How does an antibody grip a helical surface where acids and bases crowd around a few hydrophobic side chains? Each charge it covers needs a partner to replace the water lost, while the nonpolar parts call for a close fit. This is the problem posed by a site on kynurenine formamidase from Methanoplanus. All structures and binding effects described here come from computation, and none has been measured.

Target sequence: MAVYDVTRKVCDRLMAYPGDPAAEIYSQTTDHCMVSEISMCSHSGTHIDAPRHYLPKGCSVDMIDPFRLIGPVVVVDSGVKCGEIAAECFLSELRNENCKRLLIKTGFSYEDKFREDYPYLSEGAARMIADAGLLSFGIDTPSVDPYGGSGENHRIILSENIPIIELLNLSDVKSGSYFMYALPLRLNGLDGSPARVILTDPEDELL

Starting antibody Fv: VH: DVQLQESGPGLVKPSQSLSLTCTVTGYSITSGYRSNWIRQFPGNKLEWMGYINSDGVINYNPSLKSRISITRDTSKNQFFLQLNSVTTEDTATYYCAILIKLYPYWGQGTLVTVSA VL: DIVLTQSPTIMSVSPGEKVTLTCSASSSVDSSILYWYQQKPGSSPKVWIYSGSKRESGVPARFSGSGSGTSYSLTISSMEAEDAASYFCLQSFTYPRTFGGGTKLELK

This is the structural model for those sequences.
């Protein structure tokens, strides 16, 4: 039984998308306990984008059906280290009725600093994800869109009520089938949430 | 085995509304796919009209957006086309189609003639 | 809207001849979302080629698709009687999804 924690650590060195608030943690020790104040962007570290992120009337993160975020998942290692990820990388998975949730691994899983040339989806790939009607989609990069882009890949996917998981750490995960738990905070009315994401073996015997 | 069947009136008068039903068997229309309407004019040209997805999200062809409505009844596993203010130029064979994992399943089509 | 122009509009071909049908897009499309449909009289269209070049299940090996950007082709290496049909290209790169005007392929 293998358990993979595919979540990036939240700390003061956590990479931030340019222009987003950095994570800040302030800890205090009192007479008998420690308490910390945490300030972070709703899209910091490993996180879930709700439709509201790009769609003003879209579903908020607290209203995402948990069935979209918990269940069988397929991981595909694209092998892409920078630039565009083409739909051909995972076309067979999108045509497979047993693939309802999909995570894409890139070379970015091995990196802990933001870079502008991170791998991102081609617009055709985003269109095919939306057309396949996935329950959820995830990637290990800061965004499904290219740096400096207009956000079109987000709009394509989120407009179909498909939540997006970003900044996964899949460095220890090989292509294959798993069972996923992707758990956002229940942030009332918000556009996204940091999340803890765990993969287990496909016939999940722990539960 | 997925099967789709279009039904509705074959003759509609100009300025009235065209209403069609697509009845789906072999799959639930709530199971993560898109329900489309496509029409084929005399002369064989095809036009995508729009879809409703499993969550009720709508996307219409802009050329039709003021006249078209696509709805569904999940309890009957049906989806519907309404096209308002029709003219003789709306005479066509109307198809429903469901996209499942990137594969489209089409109905057999129903001819709708718009004439006085 | 992306306009797809197909040529020729009608083609009569003898058995065994090579057939090339073209589809020209008004702006570049991603080949992964370019499709070809076959339609026989009295029947609904059937997807024949997906992702620009991949044959759907049951499609004979004599059919092939190619192209990128604004220019796509459907080729039949050796015409057979059962190949007589209308062929349409479709893009779903942008909305609205648009079809080409079709090519009617006839057996001579």
């Amino acid at each position: 039984m293998a358990v993979y924690d595919v979540t990036r650590k939240v700390c003061d060195r956590l990479m931030a998308y340019p222009g987003d608030p950095a994570a800040e943690i302030y800890s205090q020790t009192t007479d008998h306990c420690m308490v910390s104040e945490i300030s972070m962007c709703s899209h910091s570290g490993t996180h879930i984008d709700a439709p509201r992120h790009y769609l003003p009337k879209g579903c908020s993160v607290d209203m995402i059906d948990p069935f979209r975020l918990i269940g069988p998942v397929v991981v595909v290692d694209s092998g892409v280290k920078c630039g565009e990820i083409a739909a051909e990388c995972f076309l067979s998975e999108l045509r497979n009725e047993n693939c309802k949730r999909l995570l894409i691994k890139t070379g970015f899983s091995y990196e802990d600093k933001f870079r502008e040339d991170y791998p991102y989806l081609s617009e055709g790939a985003a269109r095919m994800i939306a057309d396949a009607g996935l329950l959820s989609f995830g990637i290990d990069t800061p965004s499904v869109d290219p740096y400096g882009g207009s956000g079109e890949n987000h709009r394509i996917i989120l407009s179909e009520n498909i939540p997006i998981i970003e900044l996964l750490n899949l460095s220890d995960v090989k292509s294959g089938s798993y069972f996923m738990y992707a758990l956002p905070l229940r942030l009332n009315g918000l556009d996204g949430s940091p999340a803890r994401v765990i993969l287990t073996d496909p016939e999940d015997e722990l539960l | 085995d997925v099967q789709l069947q279009e039904s509705g009136p074959g003759l509609v008068k100009p300025s009235q509304s065209l209403s069609l039903t697509c009845t789906v068997t072999g799959y639930s229309i709530t199971s993560g796919y898109r329900s489309n309407w496509i029409r084929q004019f005399p002369g064989n040209k095809l036009e995508w009209m729009g879809y409703i997805n499993s969550d009720g999200v709508i996307n219409y062809n802009p050329s039709l957006k003021s006249r078209i409505s696509i709805t569904r009844d999940t309890s009957k596993n049906q989806f519907f086309l309404q096209l308002n203010s029709v003219t003789t130029e709306d005479t066509a064979t109307y198809y429903c189609a469901i996209l499942i994992k990137l594969y489209p399943y089409w109905g057999q089509g129903t001819l709708v003639t718009v004439s006085a | 809207d992306i306009v797809l122009t197909q040529s020729p509009t009608i083609m009569s071909v003898s058995p065994g001849e090579k057939v090339t049908l073209t589809c020209s897009a008004s702006s570049s499309v991603d080949s992964s979302i370019l499709y070809w449909y076959q339609q026989k009289p009295g029947s609904s269209p059937k997807v024949w080629i997906y992702s620009g070049s991949k044959r759907e299940s049951g499609v004979p090996a004599r059919f092939s698709g190619s192209g990128s950007g604004t220019s796509y082709s459907l080729t039949i290496s050796s015409m057979e009687a059962e190949d007589a049909a209308s062929y349409f290209c479709l893009q779903s790169f942008t909305y609205p999804r648009t079809f080409g005007g079709g090519t009617k392929l006839e057996l001579k």

Numbering runs sequentially along each chain, without a standard antibody scheme. Antibody residues are marked heavy or light, and all others belong to the target. Each step makes substitutions in the template, the best design so far.

Step 1. What happens with heavy L102F + light Y50F? Heavy Leu102, in CDR-H3, nestles among Leu94, Arg95, Asp131 and Ala132. Light Tyr50, a framework residue, lies against Leu91 and Arg95.

Result: Computed binding goes down sharply, and the template stays. The variant has no reliable pose from which to read contacts. Phenylalanine may be too bulky for the leucine's niche, though the loss of the tyrosine hydroxyl could also matter.

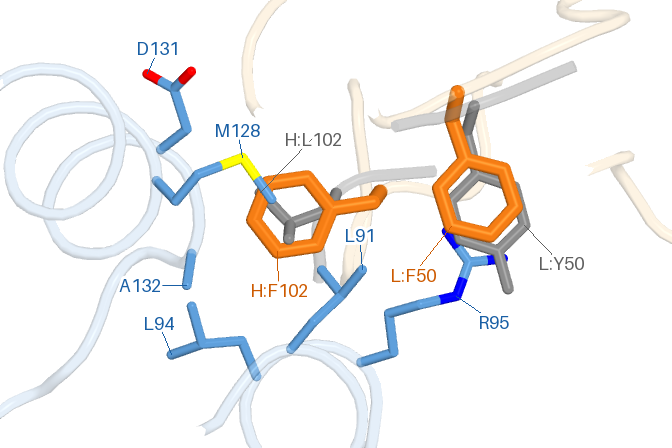
Heavy L102F + light Y50F beside Leu91, Leu94, Arg95 and Ala132, with old side chains in gray, new ones in orange and target residues in blue. Only one of the repeated predictions is pictured each time, with dashes for its possible hydrogen bonds; the discussion ignores those that don't recur across predictions.

Step 2. How does heavy L102I + light Y95L fare? The same heavy leucine gives way to its isomer, and light Tyr95 in CDR-L3, which rests on Arg127, loses its ring.

Result: The pair is computed to be strongly unfavorable and is dropped. Again the model cannot place the antibody with confidence. Isoleucine branches closer to the backbone, and leucine offers arginine no aromatic face, so either could spoil the fit.

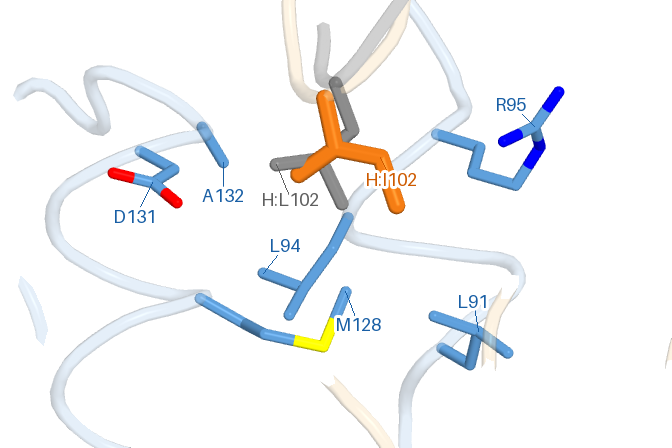
Heavy L102I with Leu94, Arg95, Asp131 and Ala132.

Step 3. What is the effect of heavy Y51R + light S32N + light Y95L? Heavy Tyr51 in CDR-H2 lies against Glu160 and hydrogen-bonds to it. Light Ser32 in CDR-L1 only grazes Ala87, Glu88, Gly124 and Met128, while light Tyr95 covers Arg127.

Result: The template is kept, as computed binding falls steeply. No dependable pose emerges, even though arginine could in principle pair with Glu160. Light Y95L has now appeared in two large losses, which makes it suspect without isolating it.

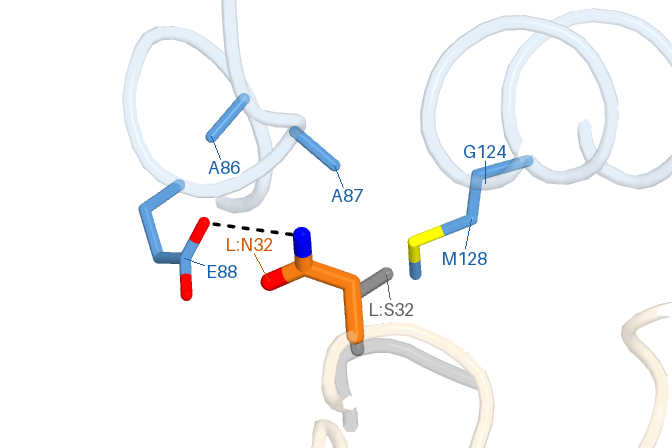
Light S32N near Ala87, Glu88, Gly124 and Met128.

Step 4. What follows from heavy Y51N + light S51Y? Heavy Tyr51 is a partner of Glu160, and light Ser51 in CDR-L2 just brushes Glu88 and Leu91.

Result: Computed binding is about level, and the template does not change. Light Tyr51 lies across Ala87, Glu88 and Leu91, hydrogen-bonding to the side chain and backbone of Glu88. Heavy Asn51 makes no lasting contact, and heavy Arg34 loses its packing and salt bridge with Asp131. The gain on one chain may offset the loss on the other.

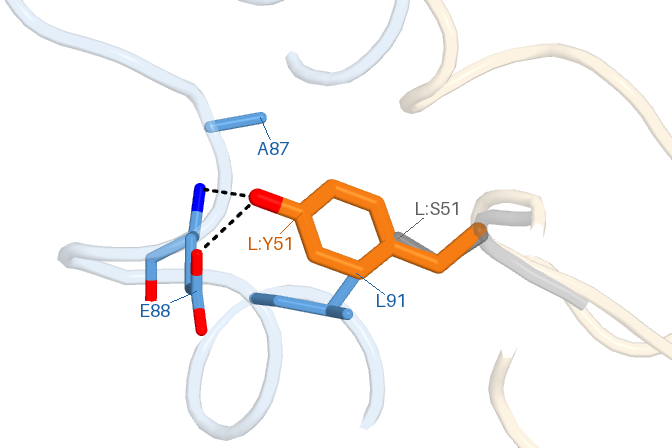
Light S51Y with Ala87, Glu88 and Leu91.

Step 5. Where does light D30E + S92K + F93W lead? Light Asp30 in CDR-L1 touches Gly124. In CDR-L3, light Ser92 sits at the fringe of Arg127 and Asp131, while light Phe93 covers Glu123 and Gly124 and bonds through its backbone to Arg127.

Result: Computed binding goes down, so the set is discarded. Light Glu30 hydrogen-bonds to Ser122 and the backbone of Glu123 and Gly124, but approaches the like charge of Glu84. Light Lys92 pairs with Asp131, and light Trp93 lies on Glu123 and Arg127, keeping the backbone bond. However, packing is lost between light Tyr95 and Arg127, light Ile33 and Met128, and heavy Tyr51 and Glu160. The larger side chains may be displacing their neighbors.

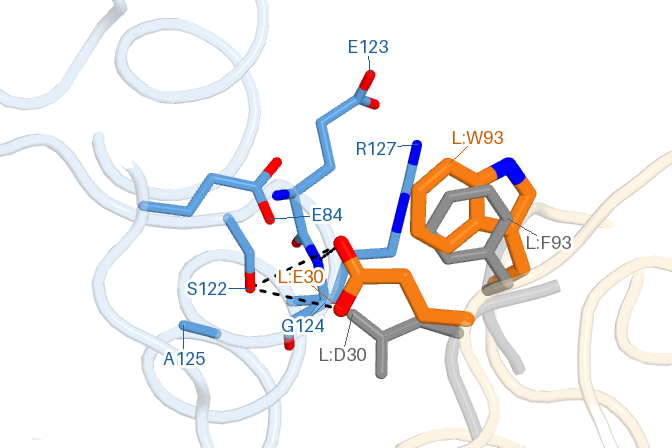
Light D30E + F93W around Glu84, Ser122, Glu123, Gly124 and Arg127.

Step 6. What does heavy Y27K + L102I do? Heavy Tyr27 in CDR-H1 hydrogen-bonds to Glu97, and heavy Leu102 occupies its niche between Leu94 and Ala132.

Result: This combination is computed to be unfavorable and is not carried forward. Heavy Lys27 forms a salt bridge with Glu97, and heavy Ile102 trades Leu94 for Met128. Heavy Ile100 and Lys101 gain some packing, but the lysine loses its hydrogen bond to the Leu94 backbone. The altered branching may shift the loop at a cost the salt bridge cannot repay. Since a pose survives here, L102I alone probably does not explain step 2.

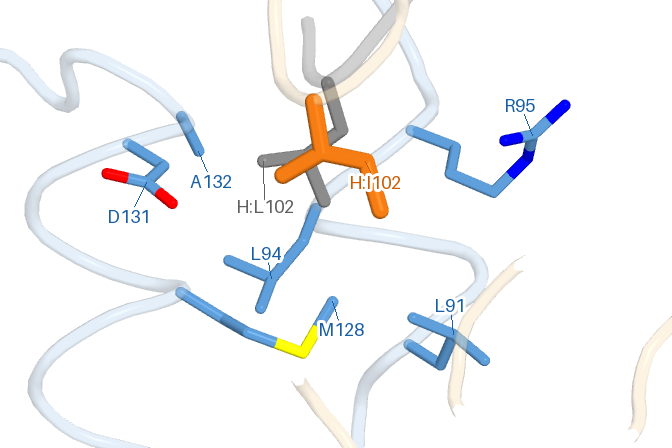
Heavy L102I among Leu94, Arg95, Met128, Asp131 and Ala132.

Step 7. How does the interface respond to light D30F + Y50G + T94R? Light Asp30 meets Gly124, light Tyr50 spans Leu91 and Arg95, and light Thr94 in CDR-L3 makes only glancing contact with Arg127.

Result: A large drop in computed binding leaves the template in place. Light Phe30 still touches Gly124, light Arg94 pairs with Glu123, and light Ser51 gains a hydrogen bond to Arg95. But light Gly50 holds nothing steadily, and light Lys54 comes away from Leu91. Uncovering this hydrophobic patch is a plausible cause.

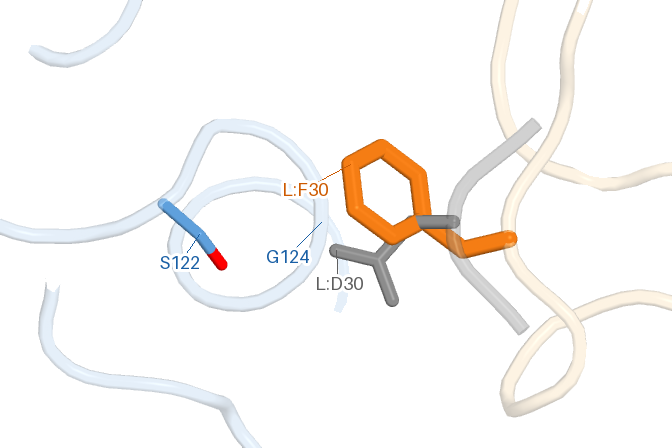
Light D30F beside Ser122 and Gly124.

Step 8. What comes of heavy K101R + heavy L102Y + light S51P? Heavy Lys101 in CDR-H3 runs along Arg95, Asn96 and Glu97 and hydrogen-bonds to the backbone of Leu94 and Cys99. Heavy Leu102 packs next to it, and light Ser51 skims Glu88 and Leu91.

Result: The three together are computed to be highly unfavorable and are set aside. The pose is too uncertain to interpret. Arginine keeps the charge but has a broader tip, tyrosine adds bulk, and proline constrains the backbone, so any of them could be responsible.

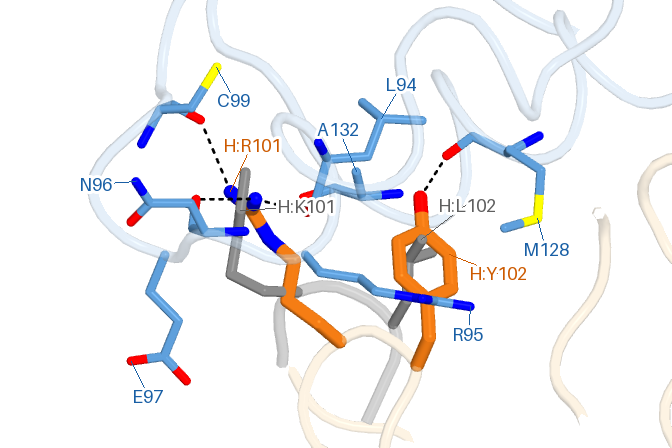
Heavy K101R + L102Y with Leu94, Arg95, Glu97, Cys99 and Ala132.

Step 9. What about heavy Y27H + light S51T + light S92Y? Heavy Tyr27 bonds to Glu97. The serines are marginal contacts, light Ser51 with Glu88 and Leu91, and light Ser92 with Arg127 and Asp131.

Result: Computed binding goes far down, and the template stands. With no trustworthy pose, contacts cannot explain the loss. One possibility is that light position 92 has little room, as both lysine and tyrosine there accompany declines.

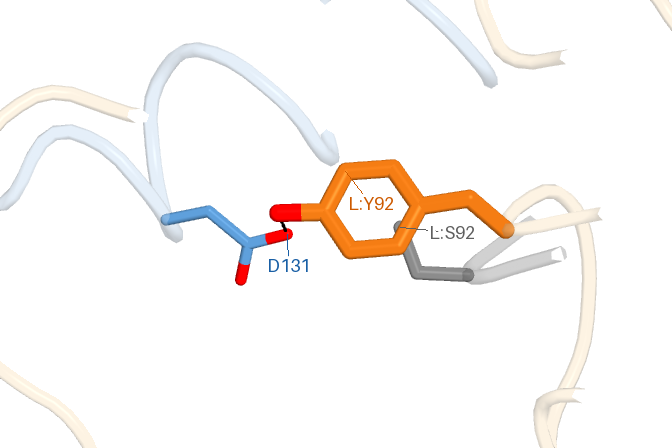
Light S92Y near Asp131.

Step 10. How does heavy R34K + heavy K101I + light R97H turn out? Heavy Arg34 in CDR-H1 forms salt bridges with Asp131 and Glu160, heavy Lys101 bonds to the backbone of Leu94 and Cys99, and light Arg97 in CDR-L3 pairs with Asp131.

Result: The set is rejected after a steep fall in computed binding, and the model settles on no clear pose. Isoleucine cannot make the lysine's side-chain hydrogen bonds, and lysine may span two acids less well than arginine does. The individual effects cannot be separated.

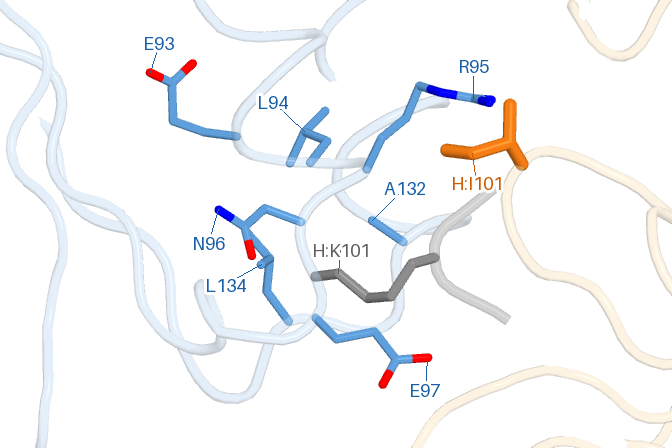
Heavy K101I overlaid on the template's pose, with Leu94, Arg95, Asn96 and Glu97.

Step 11. What happens with light D30E + R97L? Light Asp30 rests on Gly124, and light Arg97 shares Asp131 with heavy Arg34.

Result: Computed binding goes up, and this variant becomes the template. The longer light Glu30 reaches Ser122 and the backbone of Glu123 and Gly124 with hydrogen bonds, despite Glu84 nearby. Light Leu97 has no stable contact, but light Tyr95 now hydrogen-bonds to Asp131, which may make a second arginine there unnecessary. Light Glu30 makes the same bonds in step 5, suggesting that its companions caused that decline.

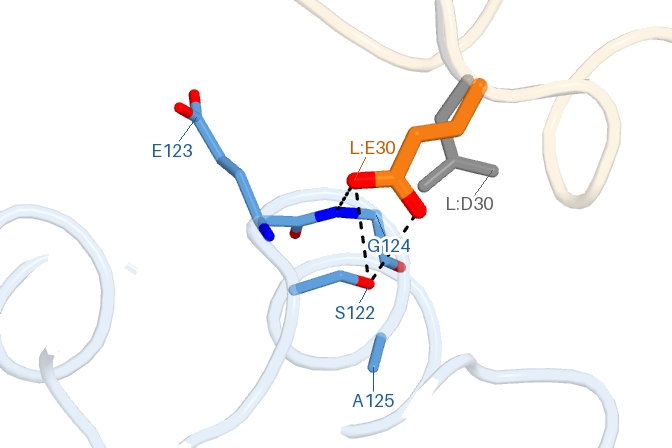
Light D30E with Ser122, Glu123 and Gly124.

Step 12. What is the effect of heavy Y103H + light F93L? Heavy Tyr103 in CDR-H3 has no persistent contact with the target. Light Phe93 lies on Glu123 and Gly124, with its backbone bonded to Arg127.

Result: The pair is computed to be favorable, and both substitutions enter the template. Heavy His103 rests against Arg95 and hydrogen-bonds to its side chain and backbone, a role suited to a compact ring that can donate and accept. Light Leu93 keeps the Glu123 contact and the backbone bond, so a ring seems dispensable there. Light Ser31 also gains a hydrogen bond to Glu88. Either substitution may contribute.

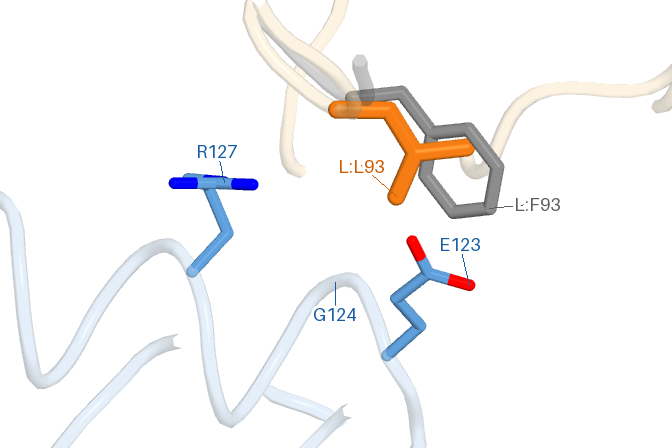
Light F93L beside Glu123, Gly124 and Arg127.

Step 13. Where does light S32L + Y50L lead? Light Ser32 is at the edge of Ala87, Glu88, Gly124 and Met128, and light Tyr50 covers Leu91 and Arg95.

Result: Computed binding goes down, and neither substitution is kept. Light Leu32 packs against Ala87, Glu88, Leu91 and Met128, but light Leu50 hardly reaches Arg95. Although light Ser51 gains a bond to that arginine, light Lys54 now sits near its like charge. Hydrogen bonds are lost from heavy His103 to the Arg95 backbone, light Glu30 to the Glu123 backbone, and light Ser31 to Glu88. Removing the tyrosine may unsettle this region, or light Leu32 may wedge it apart.

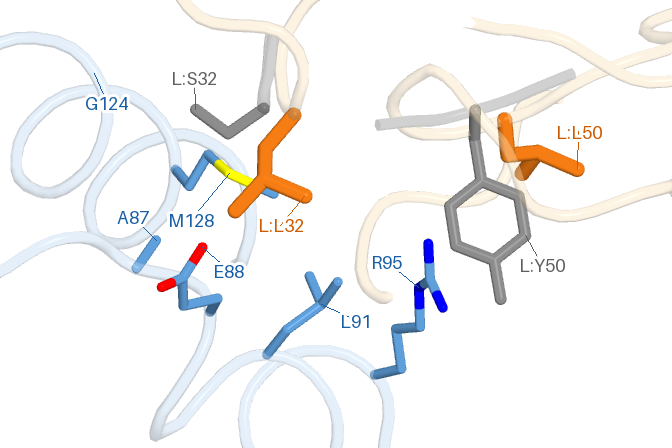
Light S32L + Y50L with Ala87, Glu88, Leu91, Arg95 and Met128.

Step 14. What does heavy V57I + light I33M + light K54H do? Heavy Val57 in CDR-H2 grazes Ser159 and Glu160. Light Ile33 in CDR-L1 now touches Gly124 and Arg127, and light Lys54 in CDR-L2 leans on Leu91.

Result: Computed binding rises, and all three join the template. Heavy Ile57 reaches Glu160, and the flexible light Met33 adds Met128 to its contacts. Light His54 stays on Leu91 and hydrogen-bonds to Glu88. Heavy Leu102 gains a backbone bond to Arg95, and light Glu30 and Ser51 pack on Gly124 and Leu91, respectively. Light Glu30 gives up its bond to Glu123, and light Ser31 its bond to Glu88. A closer overall fit is the likely reason, with no single substitution proven responsible.

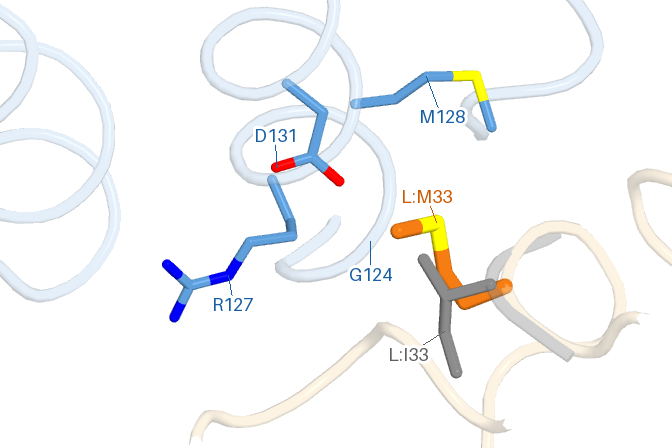
Light I33M with Gly124, Arg127, Met128 and Asp131.

The best design overall combines heavy V57I + Y103H with light D30E + I33M + K54H + F93L + R97L. Its predicted binding is far above that of the start, and its interface is modelled with confidence.

Final design: VH: DVQLQESGPGLVKPSQSLSLTCTVTGYSITSGYRSNWIRQFPGNKLEWMGYINSDGIINYNPSLKSRISITRDTSKNQFFLQLNSVTTEDTATYYCAILIKLHPYWGQGTLVTVSA VL: DIVLTQSPTIMSVSPGEKVTLTCSASSSVESSMLYWYQQKPGSSPKVWIYSGSHRESGVPARFSGSGSGTSYSLTISSMEAEDAASYFCLQSLTYPLTFGGGTKLELK

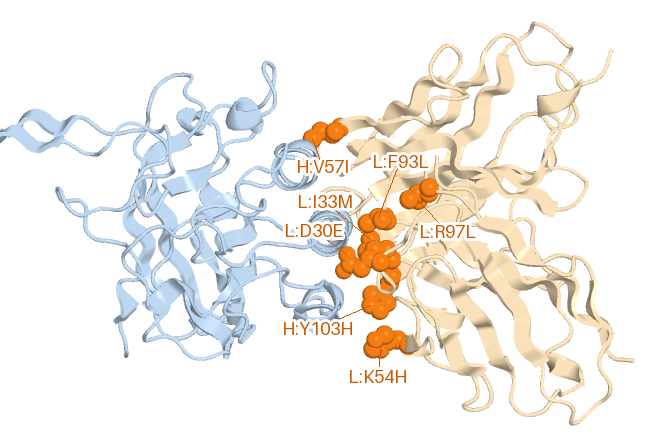
The whole final complex, with the target in pale blue, the antibody in pale orange and side chains that differ from the start as orange spheres.

What does this target want from a binder? Because every step combines substitutions, the preferences are inferences. At the center, the predictions favor heavy Leu102 in the niche formed by Leu94, Arg95, Met128 and Ala132, with heavy Lys101 bonding to the neighboring target backbone. Arg95 is best served by the ring of light Tyr50, the acid of light Glu56 and the hydrogen bonds of heavy His103. Asp131 and Glu160 take a shared positive charge from heavy Arg34, supported by light Tyr95 at the former and heavy Tyr51, Asn53 and Ile57 at the latter. Heavy Asp55 pairs with Arg68.

From Ser122 to Met128, the predictions favor the reach of light Glu30, the flexible packing of light Met33, a modest hydrophobe at light 93, and the ring of light Tyr95 against Arg127. Light His54 suits the mixed surface of Glu88 and Leu91. The predictions argue against replacing heavy Lys101, heavy Leu102, light Tyr50 or light Tyr95, even conservatively, and against enlarging light Ser92. They also give little reason to add salt bridges at the expense of fit, since new ones appear in several designs whose computed binding goes down.